# Side-chain replacements in a nanobody against a beta-helix protein

The target was a right-handed parallel beta-helix repeat-containing protein from Eubacteriales, possibly a single domain of it.

Target sequence: FWAENCTFTRWKTGVLGYGDVWVNVIGCRFAENGTGFHFNSSGSYVTHSLFNDNTFVENDTAVLLEEVPSDEPLNFQGCRFTDNGVDIDNRCGQPVEISQAIFE

Starting nanobody (VHH) sequence: QVQLAESGGGLVQPGGSLRLSCSASGGTSRIYSMGWYRQAPGKQRELVASINLRGILTTNYADSVKGRFTISRDNVEKRVYLEMNNLKPEDTAVYYCNAKTRYEDYWGQGTQVTVSS

Predicted starting complex, target first:
Amino acid sequence: FWAENCTFTRWKTGVLGYGDVWVNVIGCRFAENGTGFHFNSSGSYVTHSLFNDNTFVENDTAVLLEEVPSDEPLNFQGCRFTDNGVDIDNRCGQPVEISQAIFE
Amino acid sequence: QVQLAESGGGLVQPGGSLRLSCSASGGTSRIYSMGWYRQAPGKQRELVASINLRGILTTNYADSVKGRFTISRDNVEKRVYLEMNNLKPEDTAVYYCNAKTRYEDYWGQGTQVTVSS
């Protein structure tokens, strides 16, 4: 799965990464969704899931980590979370890097 | 203004279970943490469990309730639950829902939990 500079608004789930897909989401906006982005994918083999420069505004849950197709920490560099009910719900213990993200 | 409403308290026998619910209304988008506190007669109000909603969702528990109590949140309905299992007489108290914003804390009216044989 690859999305760049897209906008997802007013969905129950903006995007669901399901099954064995790889996930790359860059510069996207997720607004007013039930869940902004839902990671539920094992992937096929080791790869980097890119998730930088995204904006999450007024979602009930901005990012839900159920299963993430990455052996390395998921990096939220350049991401901004504003007025979400929950910013990041990590249910699988996936390592994440949030030091370069903004939470408002 | 944030308004909080608790429900689910009551009388149970030792070893029993209860589920508390708290709903939030008003300006709820500014809440960064929700939780439960309790106060027994003659004692100070103490934290029971909390959920931090900003950044990575995290939960915290008082040592006295770890393994017996579980805090959770319904993302759709903006509700927080406290599942209380294996209740003991020491858990008898008024339980208060709490919501924290940047500017101030908000409190519910409290719900009584009584654990007695």

Residues are numbered sequentially along each chain, without an antibody numbering scheme. All structures and binding outcomes here came from computational prediction, and none was measured.

The site comprised target strand residues I88, D89, F103 and E104, and loop residues D60, T61, D83 to D87, V96 and I98. At the start, the binder's CDR2 lay along it, with main-chain hydrogen bonds from L53 to target D87 and from G55 and L57 to target I88. Binder R54 formed a salt bridge with D87, while I56 and L57 provided nonpolar packing. In the binder's framework, N75 touched target D60 and T61, and K78 paired with D60.

Each variant was compared with the template, meaning the best design up to that point.

## Variant 1: L57→S

Binder L57, in CDR2, rested against target V86 and D89 and shared a main-chain hydrogen bond with I88. Replacing it with small, polar serine seemed to diminish predicted affinity.

No reliable pose emerged, and the template was retained. This design may have depended on leucine's packing to hold CDR2 in place.

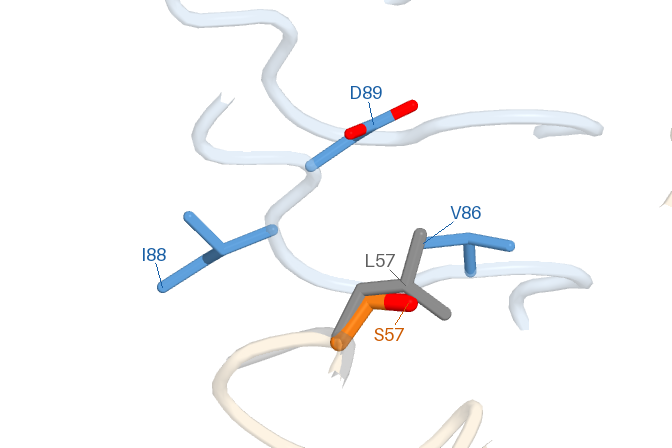
L57→S near target V86, I88 and D89, with the old side chain gray, the new one orange and target residues blue. The close-ups each come from a single predicted structure, whose polar contacts are dashed; the text counts only contacts that most of the models share.

## Variant 2: L57→Y

The same leucine, lying on target V86 and D89, was replaced with tyrosine. Assessed against the target, this variant showed a loss in computed affinity.

Its placement was uncertain, and L57 stayed. A long, rigid aromatic side chain perhaps fitted poorly beside the paired backbones.

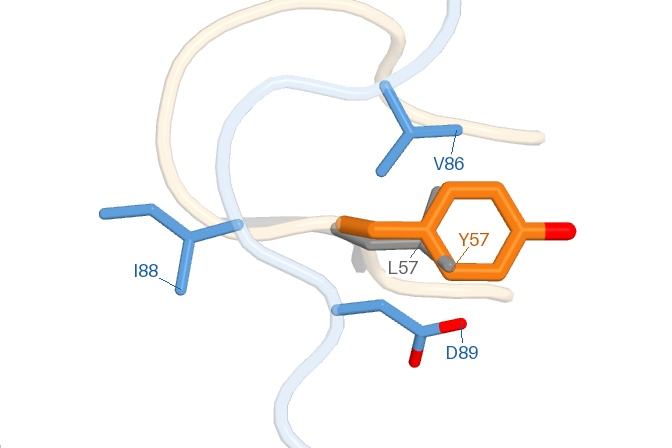
L57→Y beside target V86, I88 and D89.

## Variant 3: G55→L

Binder G55, in CDR2, used its backbone to hydrogen-bond with target D87 and the main chain of I88. With leucine here, the prediction was a much worse binder.

The model found no convincing arrangement, so glycine remained. Having no side chain, glycine can approach another backbone closely and adopt angles that other residues resist. Leucine may have compromised either property.

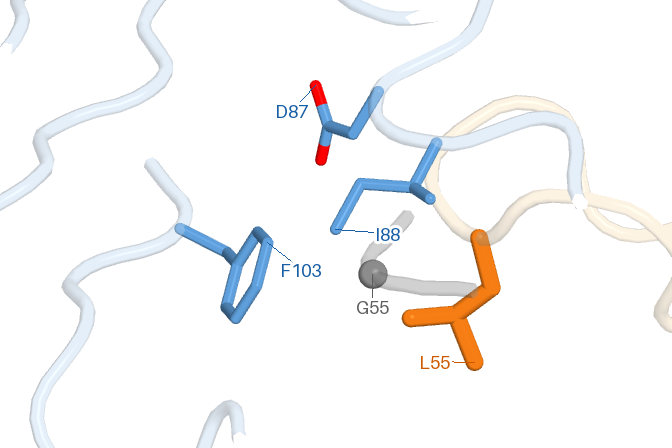
G55→L laid onto the earlier design's pose, with target D87, I88 and F103.

## Variant 4: G55→D

Aspartate was next to replace the glycine bonded to target D87 and I88. G55→D seemed to reduce modelled affinity sharply.

There was no dependable pose, and the variant was dropped. Repulsion from target D87 could have contributed, but uncharged leucine had also fared badly, suggesting a problem of space or backbone shape.

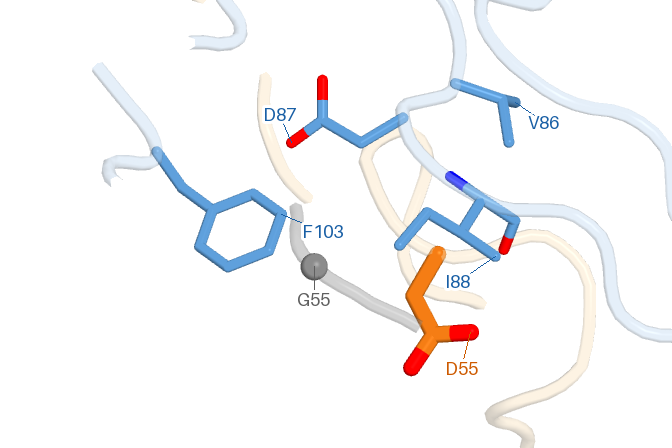
G55→D superimposed on the earlier design's pose, near target V86, D87, I88 and F103.

## Variant 5: G55→W

Tryptophan, the largest side chain, then replaced G55 at its backbone contact with target D87 and I88. The result was a large loss in predicted affinity.

The binder could not be placed with confidence, and the template stood. Aliphatic, acidic and aromatic replacements had all fared alike, consistent with a position that had little room for a side chain.

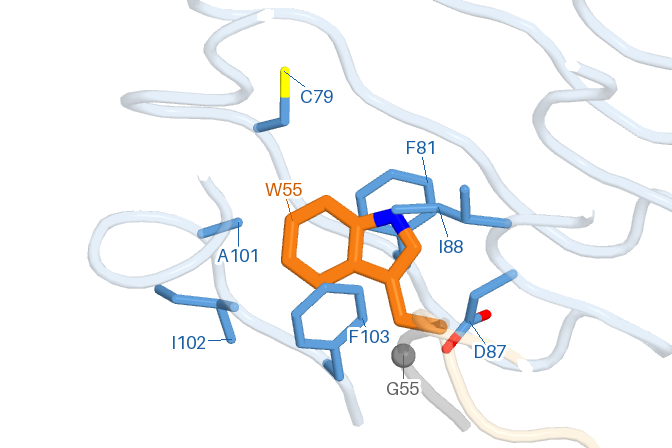
G55→W laid onto the earlier design's pose, among target F81, D87, I88, F103 and their neighbors.

## Variant 6: M34→T

Binder M34, in CDR1, had no lasting contact with the target. M34→T gave a better binder in the prediction and became the template.

T34 also stayed off the target, but the interface rearranged. Binder R30 gained a salt bridge with target D87 and hydrogen bonds to the backbones of N84 and E104. Binder R54 lost its own bridge to D87 and its bonds to the N84 and G85 backbones. Position 34 usually faces a nanobody's core, so the smaller threonine may have shifted CDR1 and brought R30 to the site.

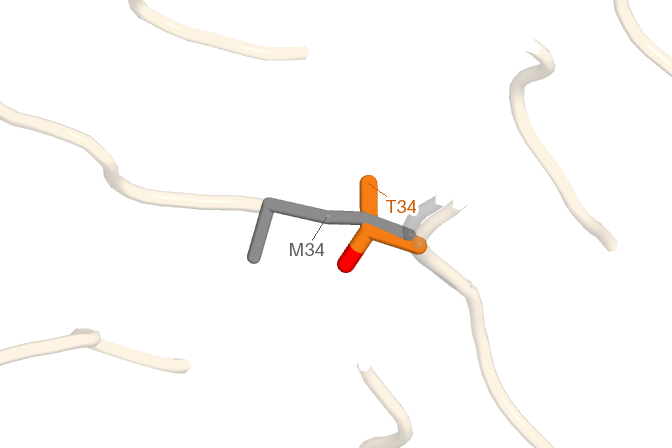
M34→T, with no target residue close enough to be drawn.

## Variant 7: R102→K

Binder R102, in CDR3, made no steady contact with the target. Replacing it with lysine seemed to leave predicted affinity essentially intact.

K102 likewise found no partner. Little would be expected from a charge-preserving replacement outside the interface, and the template kept R102.

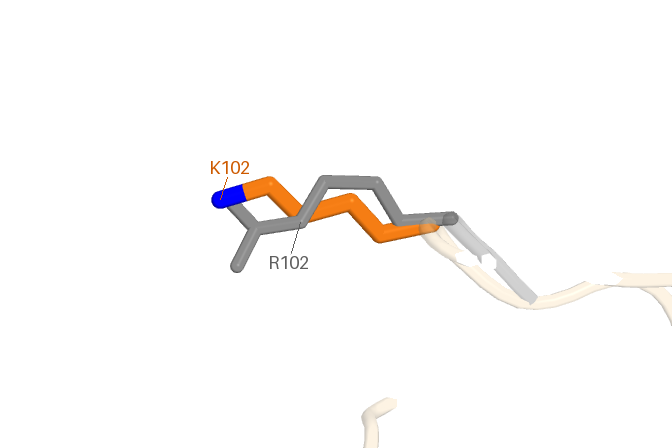
R102→K, with no target residue near enough to show.

## Variant 8: I56→S

Binder I56, in CDR2, packed against target V96 and I98. Variant I56→S, evaluated against the target, showed a steep loss in computed affinity.

It yielded no trustworthy pose and was set aside. Valine and isoleucine offer a nonpolar surface, which the short, polar serine probably could not cover as I56 had.

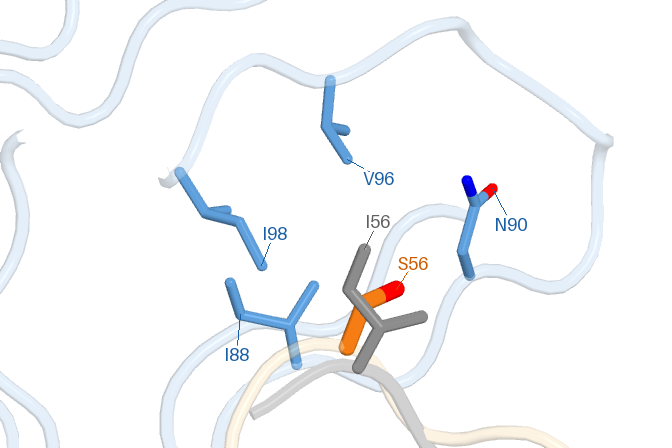
I56→S with target I88, N90, V96 and I98.

## Variant 9: G55→D

Aspartate was tried at binder position 55 in the template carrying T34, where glycine still bonded to target D87 and I88. The model predicted a far worse binder.

Again no pose was convincing, and G55 was kept. Exchanging the arginine at target D87 had apparently done nothing to accommodate aspartate here.

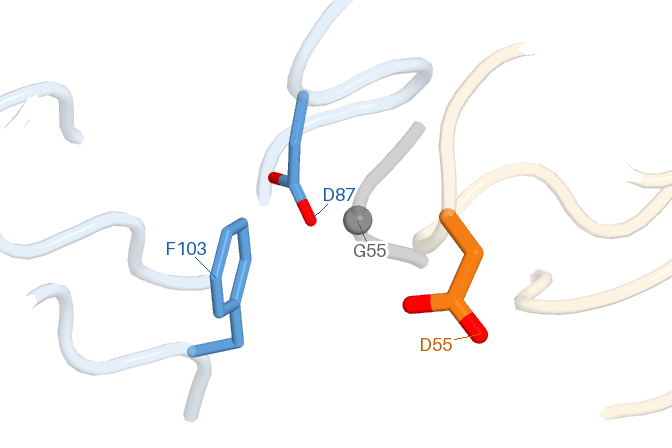
G55→D near target D87 and F103.

## Variant 10: R54→M

In this template, binder R54 in CDR2 lay against target F103 and hydrogen-bonded to its backbone. R54→M seemed to enhance predicted affinity and was carried forward alongside T34.

M54 packed against target F103 and E104, and binder R30 gained contact with target D83. With R30 now pairing with D87, a positive charge at position 54 was probably dispensable. Flexible, nonpolar methionine plausibly suited the phenylalanine ring better, even at the price of a hydrogen bond.

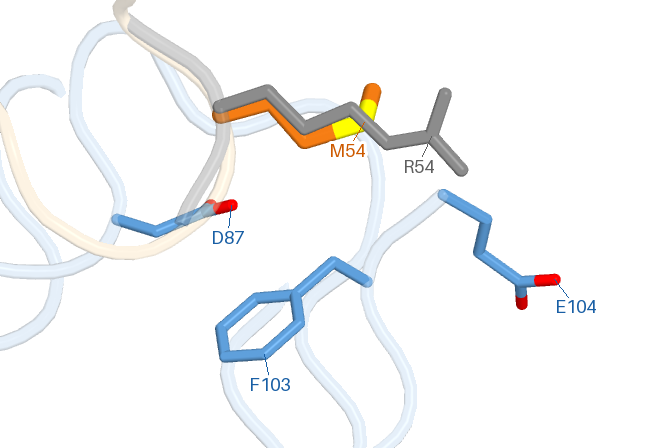
R54→M with target D87, F103 and E104.

## Variant 11: L57→S

With T34 and M54 in place, serine again replaced binder L57, which still touched target V86 and D89 and bonded to I88. This variant suffered a large loss in modelled affinity.

No reliable pose was found, and leucine stayed. This template, like the starting design, appeared to depend on the packing at position 57.

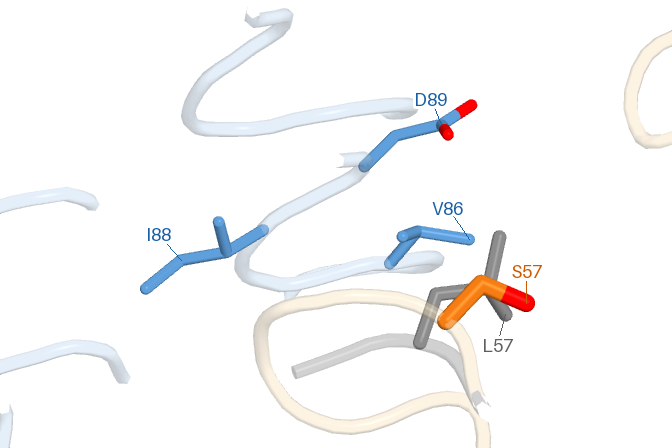
L57→S laid onto the earlier design's pose, beside target V86, I88 and D89.

## Variant 12: I56→P

Proline replaced binder I56, the residue covering target V96 and I98. The computed outcome was a much worse binder.

Its position on the target was unresolved, and the template was unchanged. Like serine, proline lacks isoleucine's reach, which may explain both results. Its ring also constrains the backbone and could have disturbed the hydrogen bonds of neighboring G55 and L57.

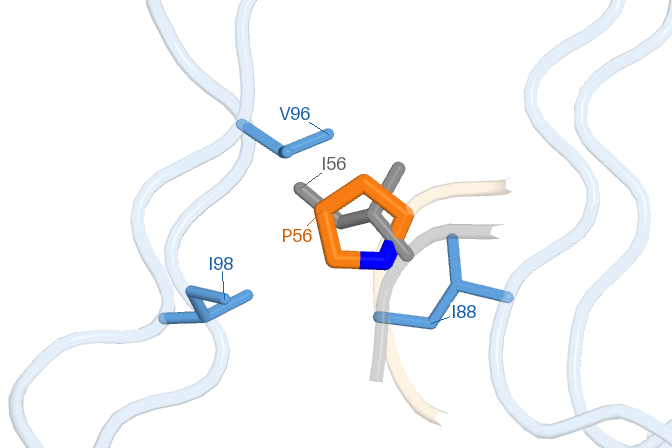
I56→P superimposed on the earlier design's pose, with target I88, V96 and I98.

## Variant 13: G55→L

Leucine was tried in the current template in place of G55 and its close backbone contact with target D87 and I88. It seemed to diminish predicted affinity greatly.

This time the binder adopted a different pose. L55 packed against target F39, T47, F51 and F76, and its backbone hydrogen-bonded with target T47, S49 and N75. The move was consistent with leucine not fitting the original site. An extensive set of new contacts did not make a better design, and G55 was retained.

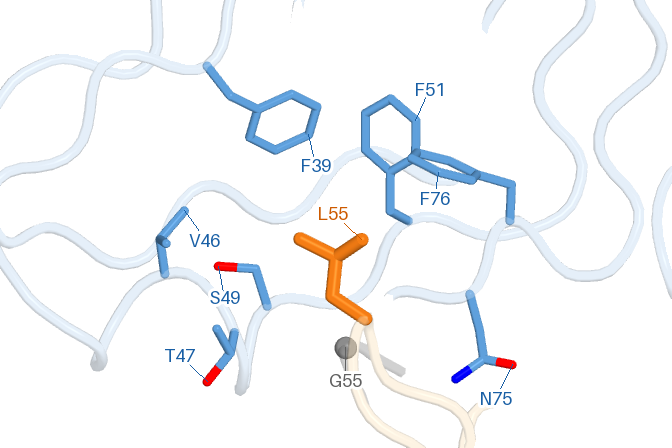
G55→L with the old binder laid onto the new pose, near target F39, T47, S49, F51, N75 and F76.

## Variant 14: R30→T

Binder R30, in CDR1, formed a salt bridge with target D87, touched D83, and hydrogen-bonded to the backbones of N84 and E104. Variant R30→T showed a large loss in predicted affinity.

T30 made no persistent contact, and arginine was kept. Threonine can form hydrogen bonds, but it is uncharged and was probably too short to reach this acidic patch.

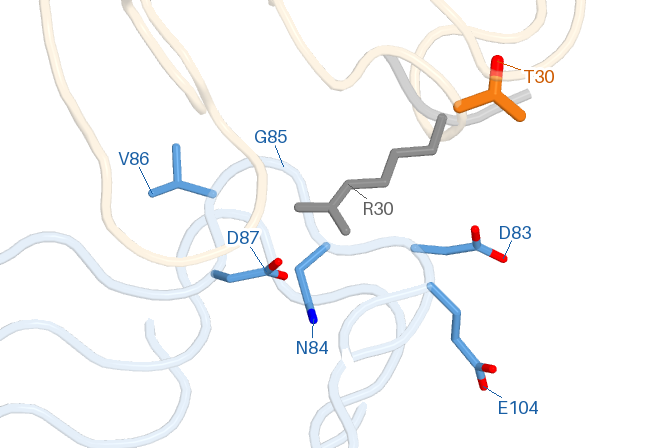
R30→T facing target D83 to D87 and E104.

## Variant 15: R30→L

Leucine then replaced the same arginine, which linked target D83, N84, D87 and E104. The prediction was a far worse binder.

L30 only grazed D83 and was not adopted. It offered some nonpolar bulk, but no charge or side-chain hydrogen-bond donor. Together with the threonine result, this suggested that the patch favored arginine's combination of length and a charged tip.

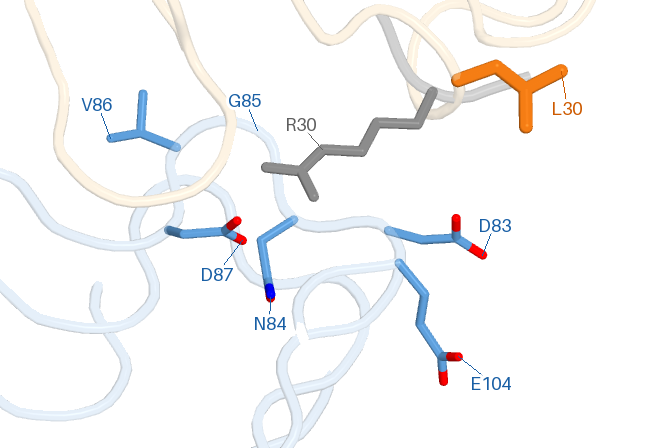
R30→L facing target D83 to D87 and E104.

## Variant 16: N52→Q

Binder N52 sat in CDR2 just before the contacting stretch, without steadily touching the target. Lengthening it to glutamine seemed to enhance computed affinity, and Q52 joined T34 and M54 in the template.

Q52 made no steady contact either, so the contacts did not explain the gain. An effect on the shape of CDR2 was one possibility.

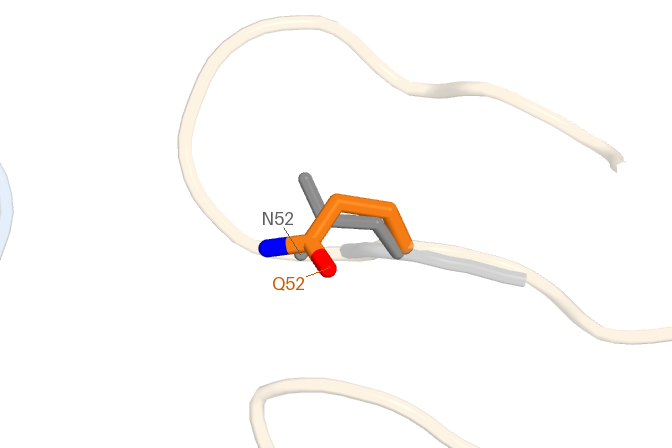
N52→Q, with no target residue within drawing distance.

## Variant 17: L57→S

In the template carrying Q52, serine replaced binder L57, still packed against target V86 and D89 and bonded to I88. This variant showed no appreciable change in predicted affinity.

S57 lost the packing but preserved the main-chain bond to I88, and binder V76 gained contact with target D60. Since this template differed from that of variant 11 only at position 52, Q52 may have steadied the loop enough to make leucine's packing dispensable. With no clear gain, L57 was retained.

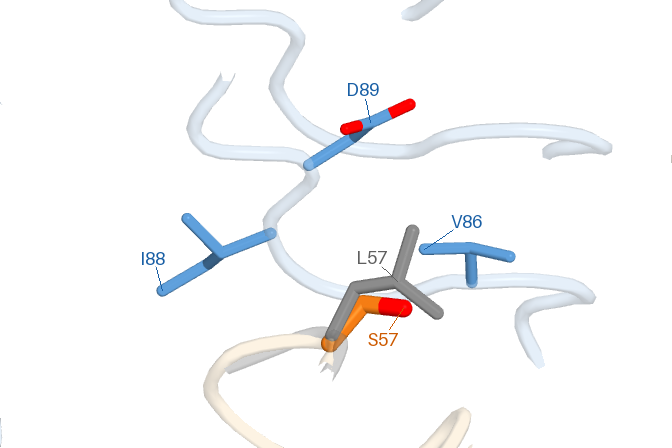
L57→S alongside target V86, I88 and D89.

## Variant 18: L57→I

Binder L57, against target V86, I88 and D89, was replaced with its isomer isoleucine. The model predicted a much worse binder, and the template was kept.

I57 preserved both the packing and the main-chain bond. Binder I56 gained contact with target I88, while binder R30 lost packing against N84. These small changes did not readily explain so large a loss. Isoleucine branches next to the backbone and may have strained the loop in a way that leucine and serine did not.

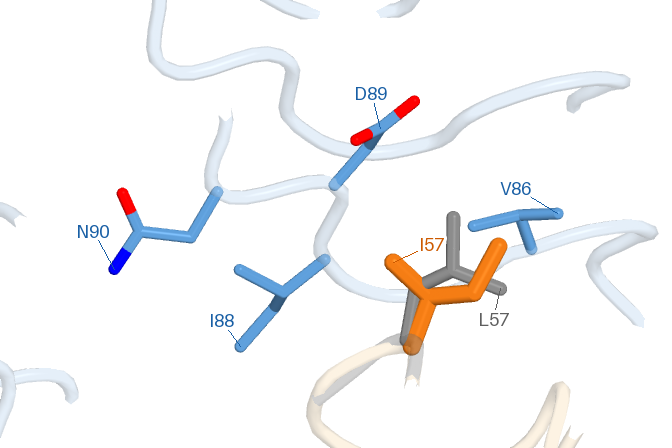
L57→I with target V86, I88, D89 and N90.

## The final design

The best design was variant 16, carrying M34→T, R54→M and N52→Q. It was predicted to bind far better than the starting nanobody, although confidence in its modelled interface was only moderate.

Final sequence: QVQLAESGGGLVQPGGSLRLSCSASGGTSRIYSTGWYRQAPGKQRELVASIQLMGILTTNYADSVKGRFTISRDNVEKRVYLEMNNLKPEDTAVYYCNAKTRYEDYWGQGTQVTVSS

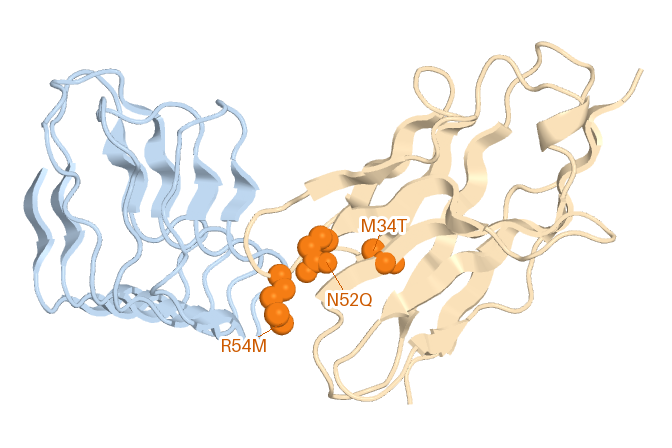
The whole final complex, with the target pale blue, the binder pale orange and side chains that differ from the start as orange spheres.

## What this target wants from a binder

The predictions favored a CDR2 whose main chain bonded to target D87 and I88 through binder L53, G55 and L57. Position 55 called for glycine, with leucine, aspartate and tryptophan all strongly disfavored. On either side they favored nonpolar side chains: methionine at 54 against target F103 and E104, and isoleucine at 56, rather than serine or proline, over V96 and I98.

At binder position 57, leucine against target V86 and D89 was the dependable choice. Serine was tolerated only with Q52 present, while tyrosine and isoleucine were disfavored in the templates where they were tried.

The acidic patch around target D87 favored a long, positive hydrogen-bond donor, supplied by binder R30 and not by threonine or leucine. Framework N75 retained a hydrogen bond to target T61, though its importance was untested. Finally, the predictions favored binder T34 and Q52, neither in steady contact with the target, probably for how they positioned the loops that were.